Designing a minibinder for a DUF4034 protein

A protein surface that mixes oily and polar side chains poses an awkward problem. A binder has to cover the hydrophobic parts while offering new partners to any polar groups it pulls away from water. The site here, on a DUF4034 domain-containing protein from Chryseobacterium, is such a mixture, and the binder is a helical protein of 63 residues. All structures and binding changes come from a model's assessment of each variant's interface, not from measurement.

Target sequence: MAVLEAEKYNNVIDFGKKAITSLKENNLDQFSVLAEEGWNCFPEPKNNWNQGYNYAKMIYKGFFSHKQFDQAKIWLNRMIENNNTLNLFDEDVWFETAKYQFETADYKESYNKLKQVVEVAGFRYFENEDPKYLEFYKNPEKYFK

Starting binder: MDPELLKAFKETYAEVKNMEAFDGLIDAMRRKVKKAKTVEELEHALSIFVDSARWQMDLARPN

Predicted complex (target, then binder):
Amino acid sequence: MAVLEAEKYNNVIDFGKKAITSLKENNLDQFSVLAEEGWNCFPEPKNNWNQGYNYAKMIYKGFFSHKQFDQAKIWLNRMIENNNTLNLFDEDVWFETAKYQFETADYKESYNKLKQVVEVAGFRYFENEDPKYLEFYKNPEKYFK
Amino acid sequence: MDPELLKAFKETYAEVKNMEAFDGLIDAMRRKVKKAKTVEELEHALSIFVDSARWQMDLARPN
Repeated sequence: MAVLEAEKYNNVIDFGKKAITSLKENNLDQFSVLAEEGWNCFPEPKNNWNQGYNYAKMIYKGFFSHKQFDQAKIWLNRMIENNNTLNLFDEDVWFETAKYQFETADYKESYNKLKQVVEVAGFRYFENEDPKYLEFYKNPEKYFK
Repeated sequence: MDPELLKAFKETYAEVKNMEAFDGLIDAMRRKVKKAKTVEELEHALSIFVDSARWQMDLARPN
């Protein structure tokens, strides 16, 4: 629960912007390299920093949107670890976990996570998302075996 | 309460409160503040809100 020094913060921002530029160019190898360089700017323990969750989420969304689910899982775990320290993003990380689990066919666990989100935050996280996640929540039996 | 944190919170909140992109962050912060039992827990929620909002704004800023 600490704030990065200005020099380190600026470096993390710069690597993040470069990574996003590489993602927009569909250069996933360069995106991954730059993402790791920005992550390495965080001093150990990396789950201690106020900016760590949002950084990891930005990179996670890049891999997730390009269907790179093995890489996305690495960054999702980093989000979870940072939120275990920060405690502000519970519903956000639950919803992102549920989306990952749906896309990797872990439907029972995905549904359990979506129920947890709805119990705490209602349906707000489904707004501005692919409608398939709400349809799944409404009719999960189509996916269970 | 740390007066520098309170000032940063007030400035940051005023800047983002009407921006749709920050509605989720604001709601998460409000839930944690409502549940806070100590000044330390309250300051923690406000600090993370401020830093998260500033990250998003700084990331969007042109070089």

At the start, the binder's third helix lays W55 among the target's Y9, V12, I13, N54, Y55 and M58, and sets I48 against target loop residues N50, L88 and F89. From the second helix, D27, R31 and K32 form salt bridges with the target's R124, E91 and D90, respectively.

The first design, W55F in the third helix, is predicted to improve binding greatly. Phenylalanine keeps most of tryptophan's neighbours, exchanging the target's M58 for Q51, while binder Q56 gains a hydrogen bond to target N54. The smaller ring may let the helix settle more comfortably. This becomes the current lead.

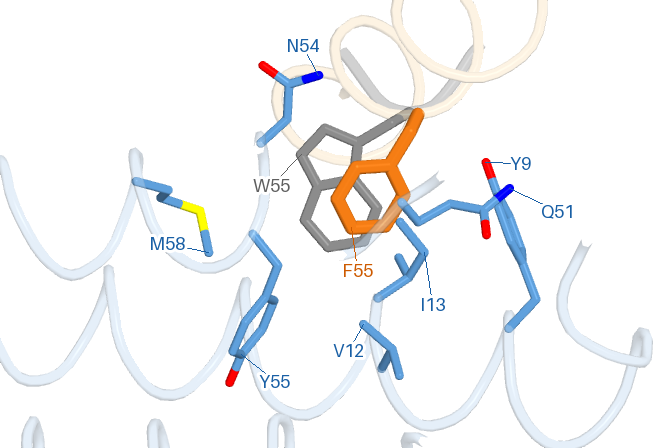
W55F, with the old side chain in gray, the new one in orange, and target residues including Y9, I13, Q51 and Y55 in blue. Only one of the repeated predictions is pictured each time, with dashes for its possible hydrogen bonds; the text follows the consensus of the predictions, so the two can differ.

E20N/K32F/R61H, spanning the second helix and the tail, ranks far below the current lead. The model cannot place this binder reliably, so there are no new contacts to inspect. Phenylalanine cannot reproduce K32's salt bridge to target D90 or its hydrogen bond to the backbone of target N87, which is one possible cause.

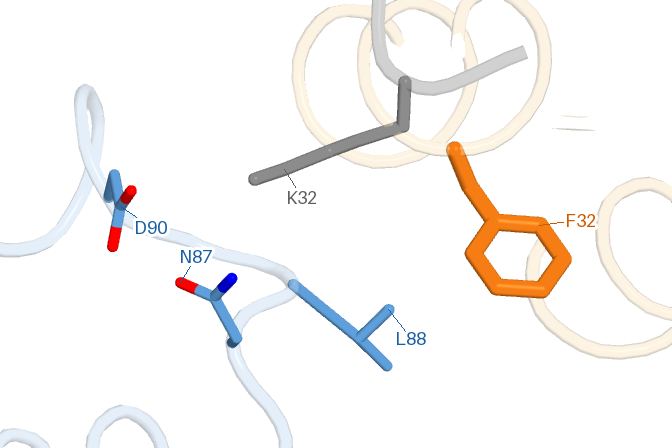
K32F beside the target's N87, L88 and D90.

With A28F/R31N/S52N, binding is much less likely, by the model. On the second helix, F28 reaches the target's F89, but N31 gives up arginine's salt bridge to target E91, and binder K32 loses contacts with target N87 and L88. On the third, N52 preserves serine's hydrogen bond to target N54. The added packing apparently cannot offset the losses.

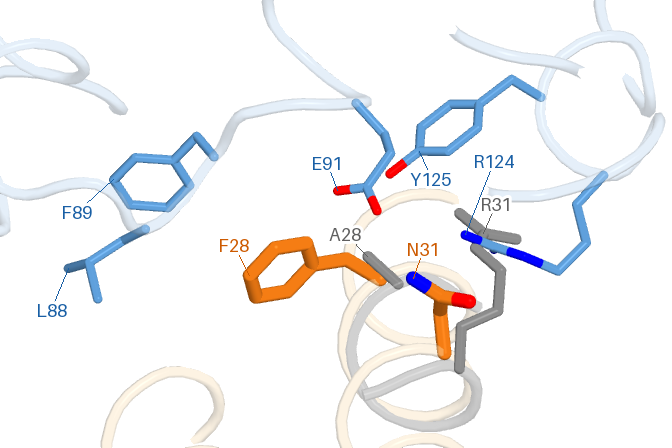
R31N and A28F near target F89, E91 and R124, with the old binder laid onto the new pose.

D23I/L59W/P62E is predicted to impair binding. On the third helix, W59 spreads across the target's G16, I20, Y55 and M58, and in the tail E62 meets target K17. On the second helix, I23 still touches target R124 but has no charge to pair with it, a loss that may outweigh the broader hydrophobic contact.

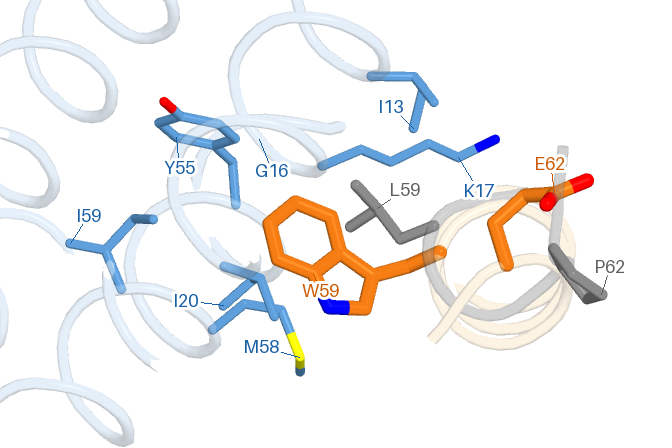
L59W and P62E with the target's G16, K17, I20, Y55 and M58.

Three replacements in the third helix, I48L/S52D/F55I, rank far lower and leave the binder's placement uncertain. Previously, I48 rested on the target's L86, L88 and F89, S52 hydrogen bonded to target N54, and F55 sat between target Y9 and Y55. Altered branching, a new charge or the missing ring could each be responsible.

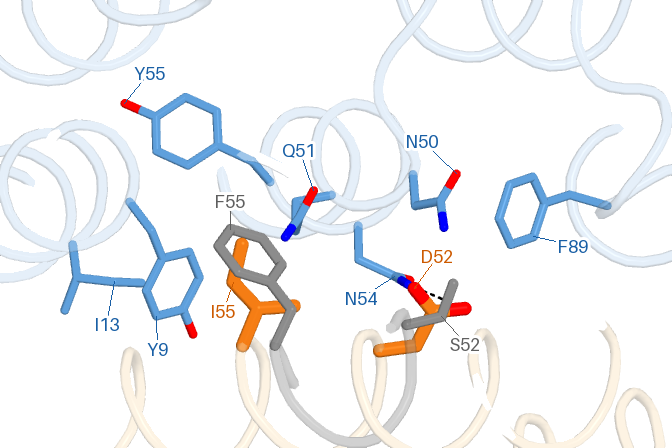
F55I and S52D among target Y9, I13, N54, Y55 and F89.

The model finds D23K/H44N/D51N less likely to bind. K23 switches its salt bridge from the target's R124 to E127, a reasonable match for the reversed charge. Along the third helix, however, N44 loses histidine's hold on target M1 and L86, and N51 only grazes target N50, where aspartate made a hydrogen bond. That loosening may explain the drop.

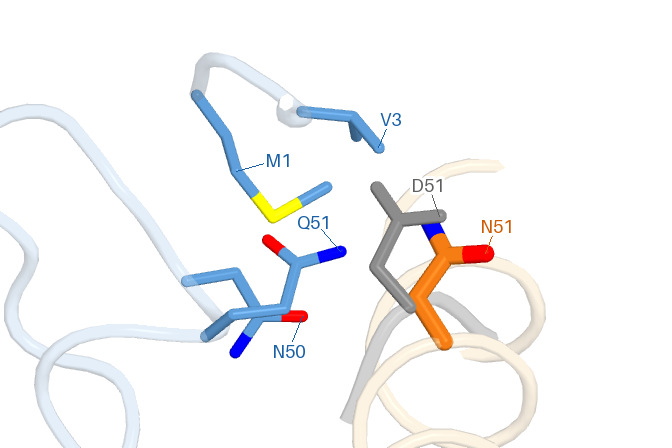
D51N next to the target's M1, V3, N50 and Q51.

I48N, alone in the third helix, ranks lower. Isoleucine nestled against the target's N50, L86, L88 and F89, whereas asparagine hardly engages them, and binder H44 loses its hydrogen bond to the target backbone. A polar amide seems a poor substitute for hydrocarbon on this mostly oily patch.

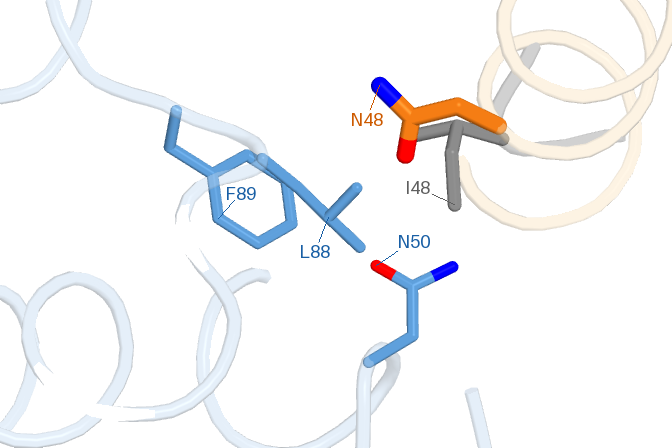
I48N with target N50, L88 and F89, the old binder superimposed on the new pose.

For D23E/L25M/D27Q, all in the second helix, the prediction is a large loss of binding. Both salt bridges to the target's R124 disappear: E23 keeps its charge but finds no lasting partner, and Q27 keeps contact but is neutral. M25 also leaves target F89. Replacements that look conservative can together remove several specific interactions.

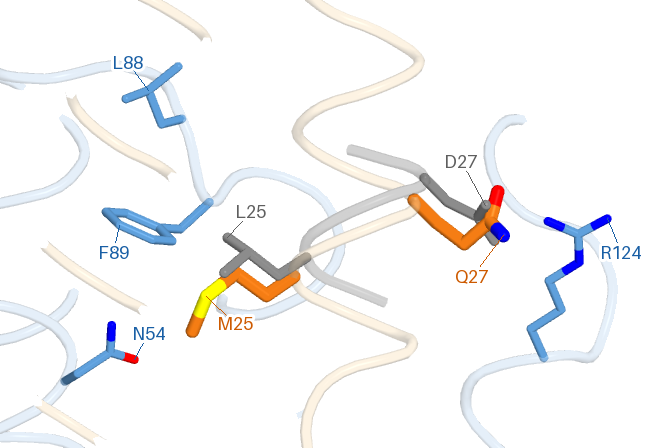
D27Q and L25M alongside the target's N54, L88, F89 and R124.

E20R/R54I/D58N falls far below the current lead, and no trustworthy complex emerges. The binder's E20 and R54 were marginal contacts, but D58, late in the third helix, hydrogen bonded to target Y9 and lay against target I13. Neutralizing it is a plausible cause, though this design cannot separate the three changes.

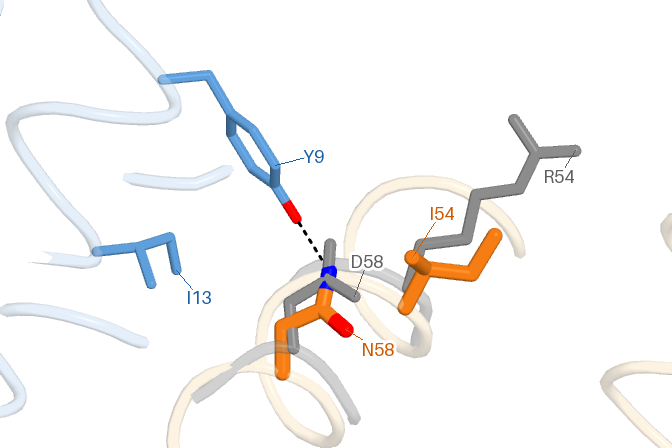
D58N and R54I near the target's Y9 and I13.

D23L/A28N/D51E is predicted to impair binding severely. N28 adds a hydrogen bond to the backbone of target L88, and the longer E51 bonds to both target N50 and Q51. Against that, L23 forfeits the salt bridge to target R124, and binder H44 loses its bond to the backbone of target L86. New hydrogen bonds need not add up to a better interface.

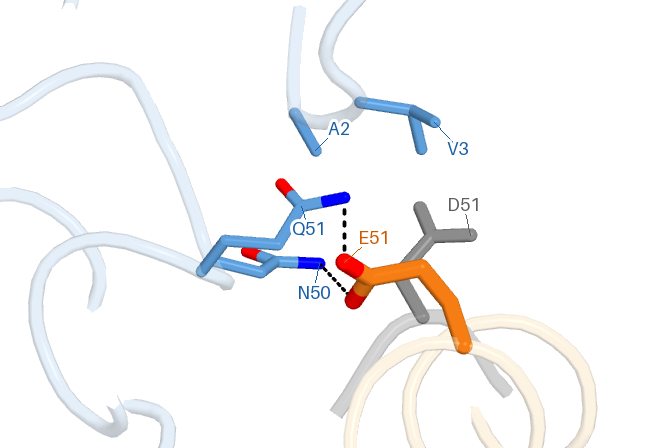
D51E with target A2, V3, N50 and Q51.

E20S/L25Y/R54E makes binding less likely, by the model. On the second helix, Y25 abandons leucine's contact with the target's F89 and hydrogen bonds to target N54, which binder Q56 releases. Tyrosine may simply be competing for a partner that was already satisfied. Binder positions 20 and 54 remain peripheral.

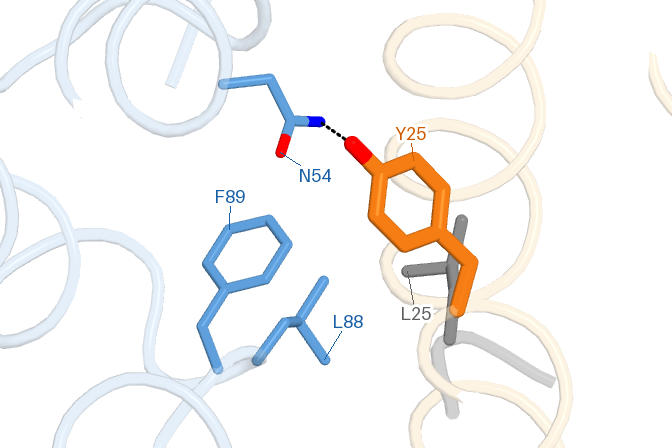
L25Y beside the target's N54, L88 and F89.

Tried by itself, D23L ranks lower. Leucine lies against the target's R124 and Y125, but aspartate's salt bridge is gone, and binder D27 no longer presses against that arginine. This suggests that a charge pair serves this part of the second helix better than hydrophobic contact.

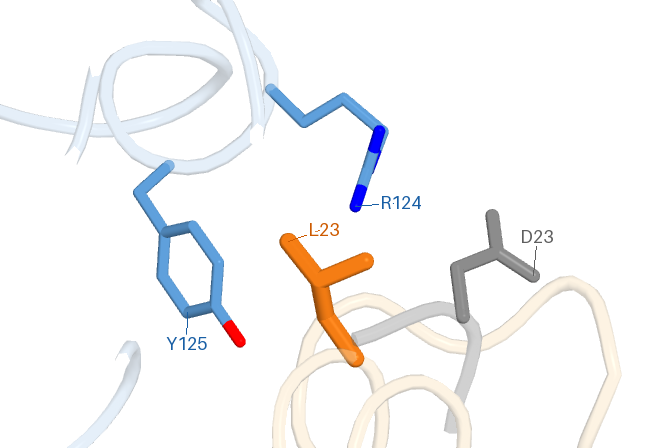
D23L with the target's R124 and Y125.

Another single replacement in the second helix, M29R, is predicted to impair binding. Methionine only brushed target L88, while arginine bonds to its backbone and leans on target F89. Meanwhile binder I48 loses that same ring, and binder H44 loses its backbone hydrogen bond. The long side chain may be displacing more useful contacts.

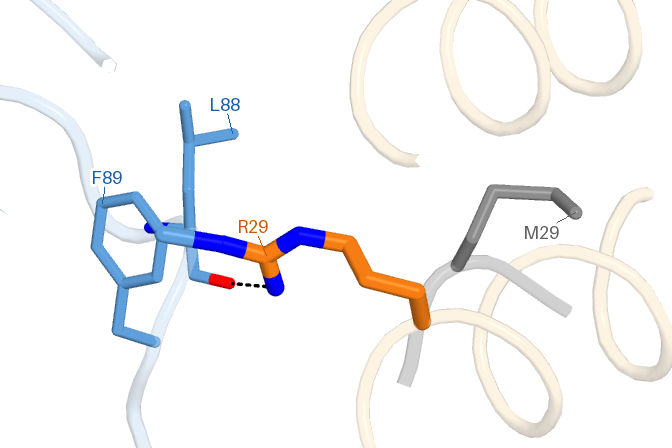
M29R next to target L88 and F89.

D23K/A28N/S47M is predicted to improve binding. K23 pairs with the target's E127 in place of R124. Where alanine offered almost nothing, N28 rests on target F89 and hydrogen bonds to target D92 and Y125. On the third helix, M47 reaches target M1, where serine had no stable contact, and binder K32 and H44 add hydrogen bonds to the target loop at N87 and L88. Both D23K and A28N appeared earlier in losing combinations, so context seems to matter and no single replacement earns the credit. All three join W55F in the current lead.

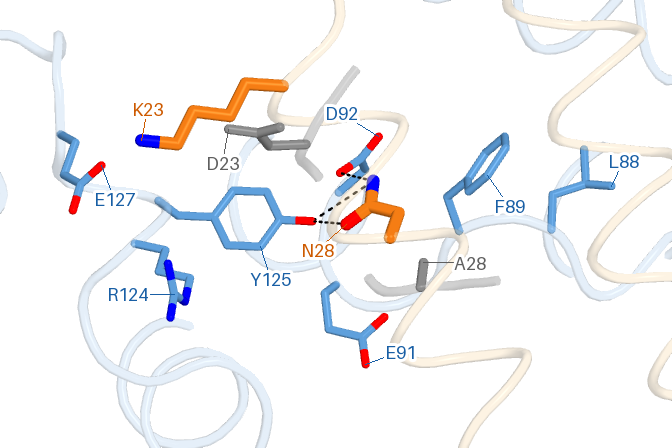
A28N and D23K among the target's F89, D92, R124, Y125 and E127.

R31L/D51Q/P62E leaves predicted binding about the same. L31 trades arginine's salt bridge and hydrogen bond for packing against the target's E91, A121 and Y125. Binder Q51 keeps a hydrogen bond to target N50, and binder E62 makes no lasting contact. Elsewhere in the binder, gains at K23 may balance hydrogen bonds lost at N28. These replacements are not carried forward.

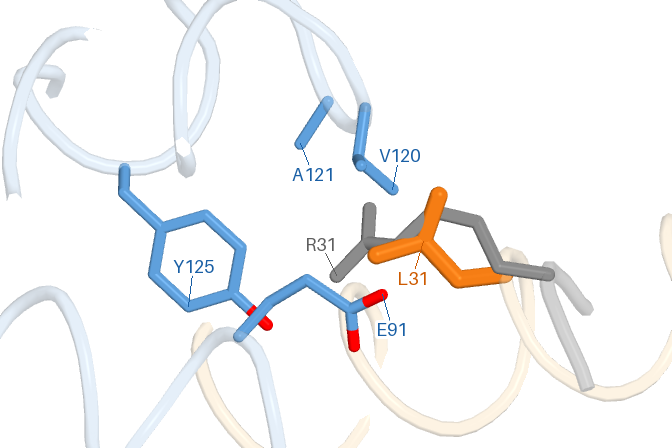
R31L with target E91, V120, A121 and Y125.

K10R/R31S/D51N ranks higher and becomes the current lead. Position 10, in the binder's first helix, has no steady contact before or after, and S31 surrenders the salt bridge to target E91. N51 now lies against target N50 instead of hydrogen bonding to it, while binder F55 picks up target M58. The contacts do not clearly explain the gain.

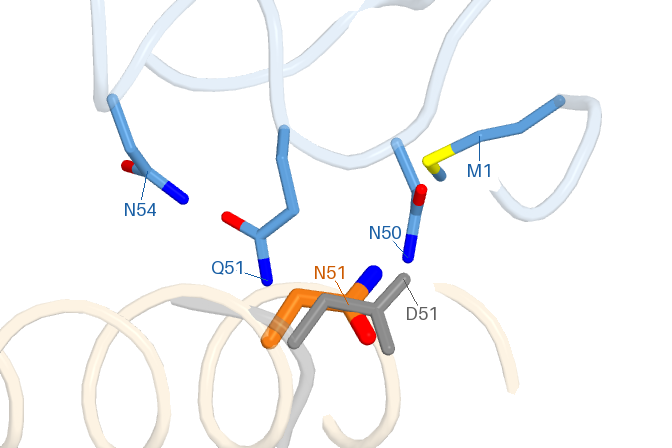
D51N beside the target's M1, N50, Q51 and N54.

Made on that lead, E20K/N28G/K32R is far less likely to bind, by the model. Glycine removes N28's contact with target F89 and its hydrogen bonds to target R124 and Y125, and may also destabilize the second helix. R32 keeps lysine's charge but loses its bonds to the backbone of target N87 and L88. Binder position 20 contributes little either way.

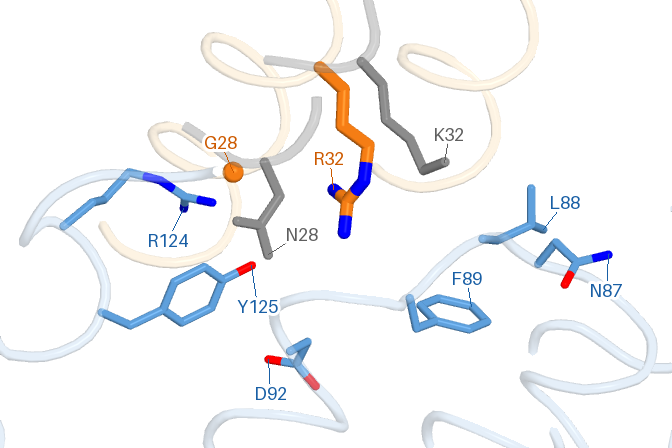
N28G and K32R near target N87, L88, F89, R124 and Y125.

N28A/L59M/P62K ranks much lower. Alanine suits a helix but cannot make asparagine's hydrogen bonds to the target's R124 and Y125. M59 keeps target G16 and M58 while exchanging I20 for I13 and K17, and binder K62 stays at the fringe. Losing N28 again accompanies a large drop, although it is never changed alone.

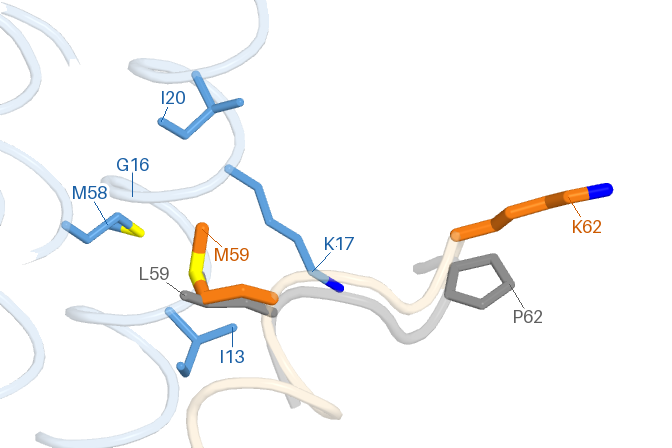
L59M and P62K with the target's I13, G16, K17, I20 and M58.

The best design overall carries K10R/D23K/A28N/R31S/S47M/D51N/W55F. It ranks far above the starting binder, and its interface is predicted with confidence.

Final binder: MDPELLKAFRETYAEVKNMEAFKGLIDNMRSKVKKAKTVEELEHALMIFVNSARFQMDLARPN

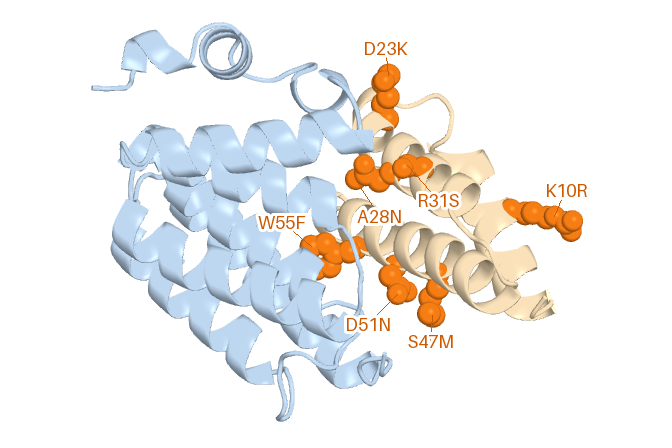
The whole final complex, with the target in pale blue, the binder in pale orange and side chains that differ from the start as orange spheres.

For this target, the predictions favor a third helix with well-fitted hydrophobic side chains. The clearest evidence is for phenylalanine over tryptophan at binder position 55, facing the target's I13, Y55 and M58, and for isoleucine over asparagine at 48, facing target L88 and F89. Binder L59 extends this surface. Around it, the binder's H44, S52 and D58 supply hydrogen bonds to the target's loop backbone, N54 and Y9, respectively.

On the second helix, the predictions favor polar side chains with specific partners: a charge at 23 that reaches target R124 or E127, aspartate at 27 beside target R124, asparagine at 28 bonding to target R124 and Y125, and lysine at 32 holding the backbone of target N87 and L88. Most of these preferences are inferred from combined replacements, and binder position 31 can do without its salt bridge. The changes to avoid, by the model, are making 23 hydrophobic, putting an amide at 48, trimming N28 once it is in place, and adding contacts at the expense of the binder's hold on the target loop from L86 to F89.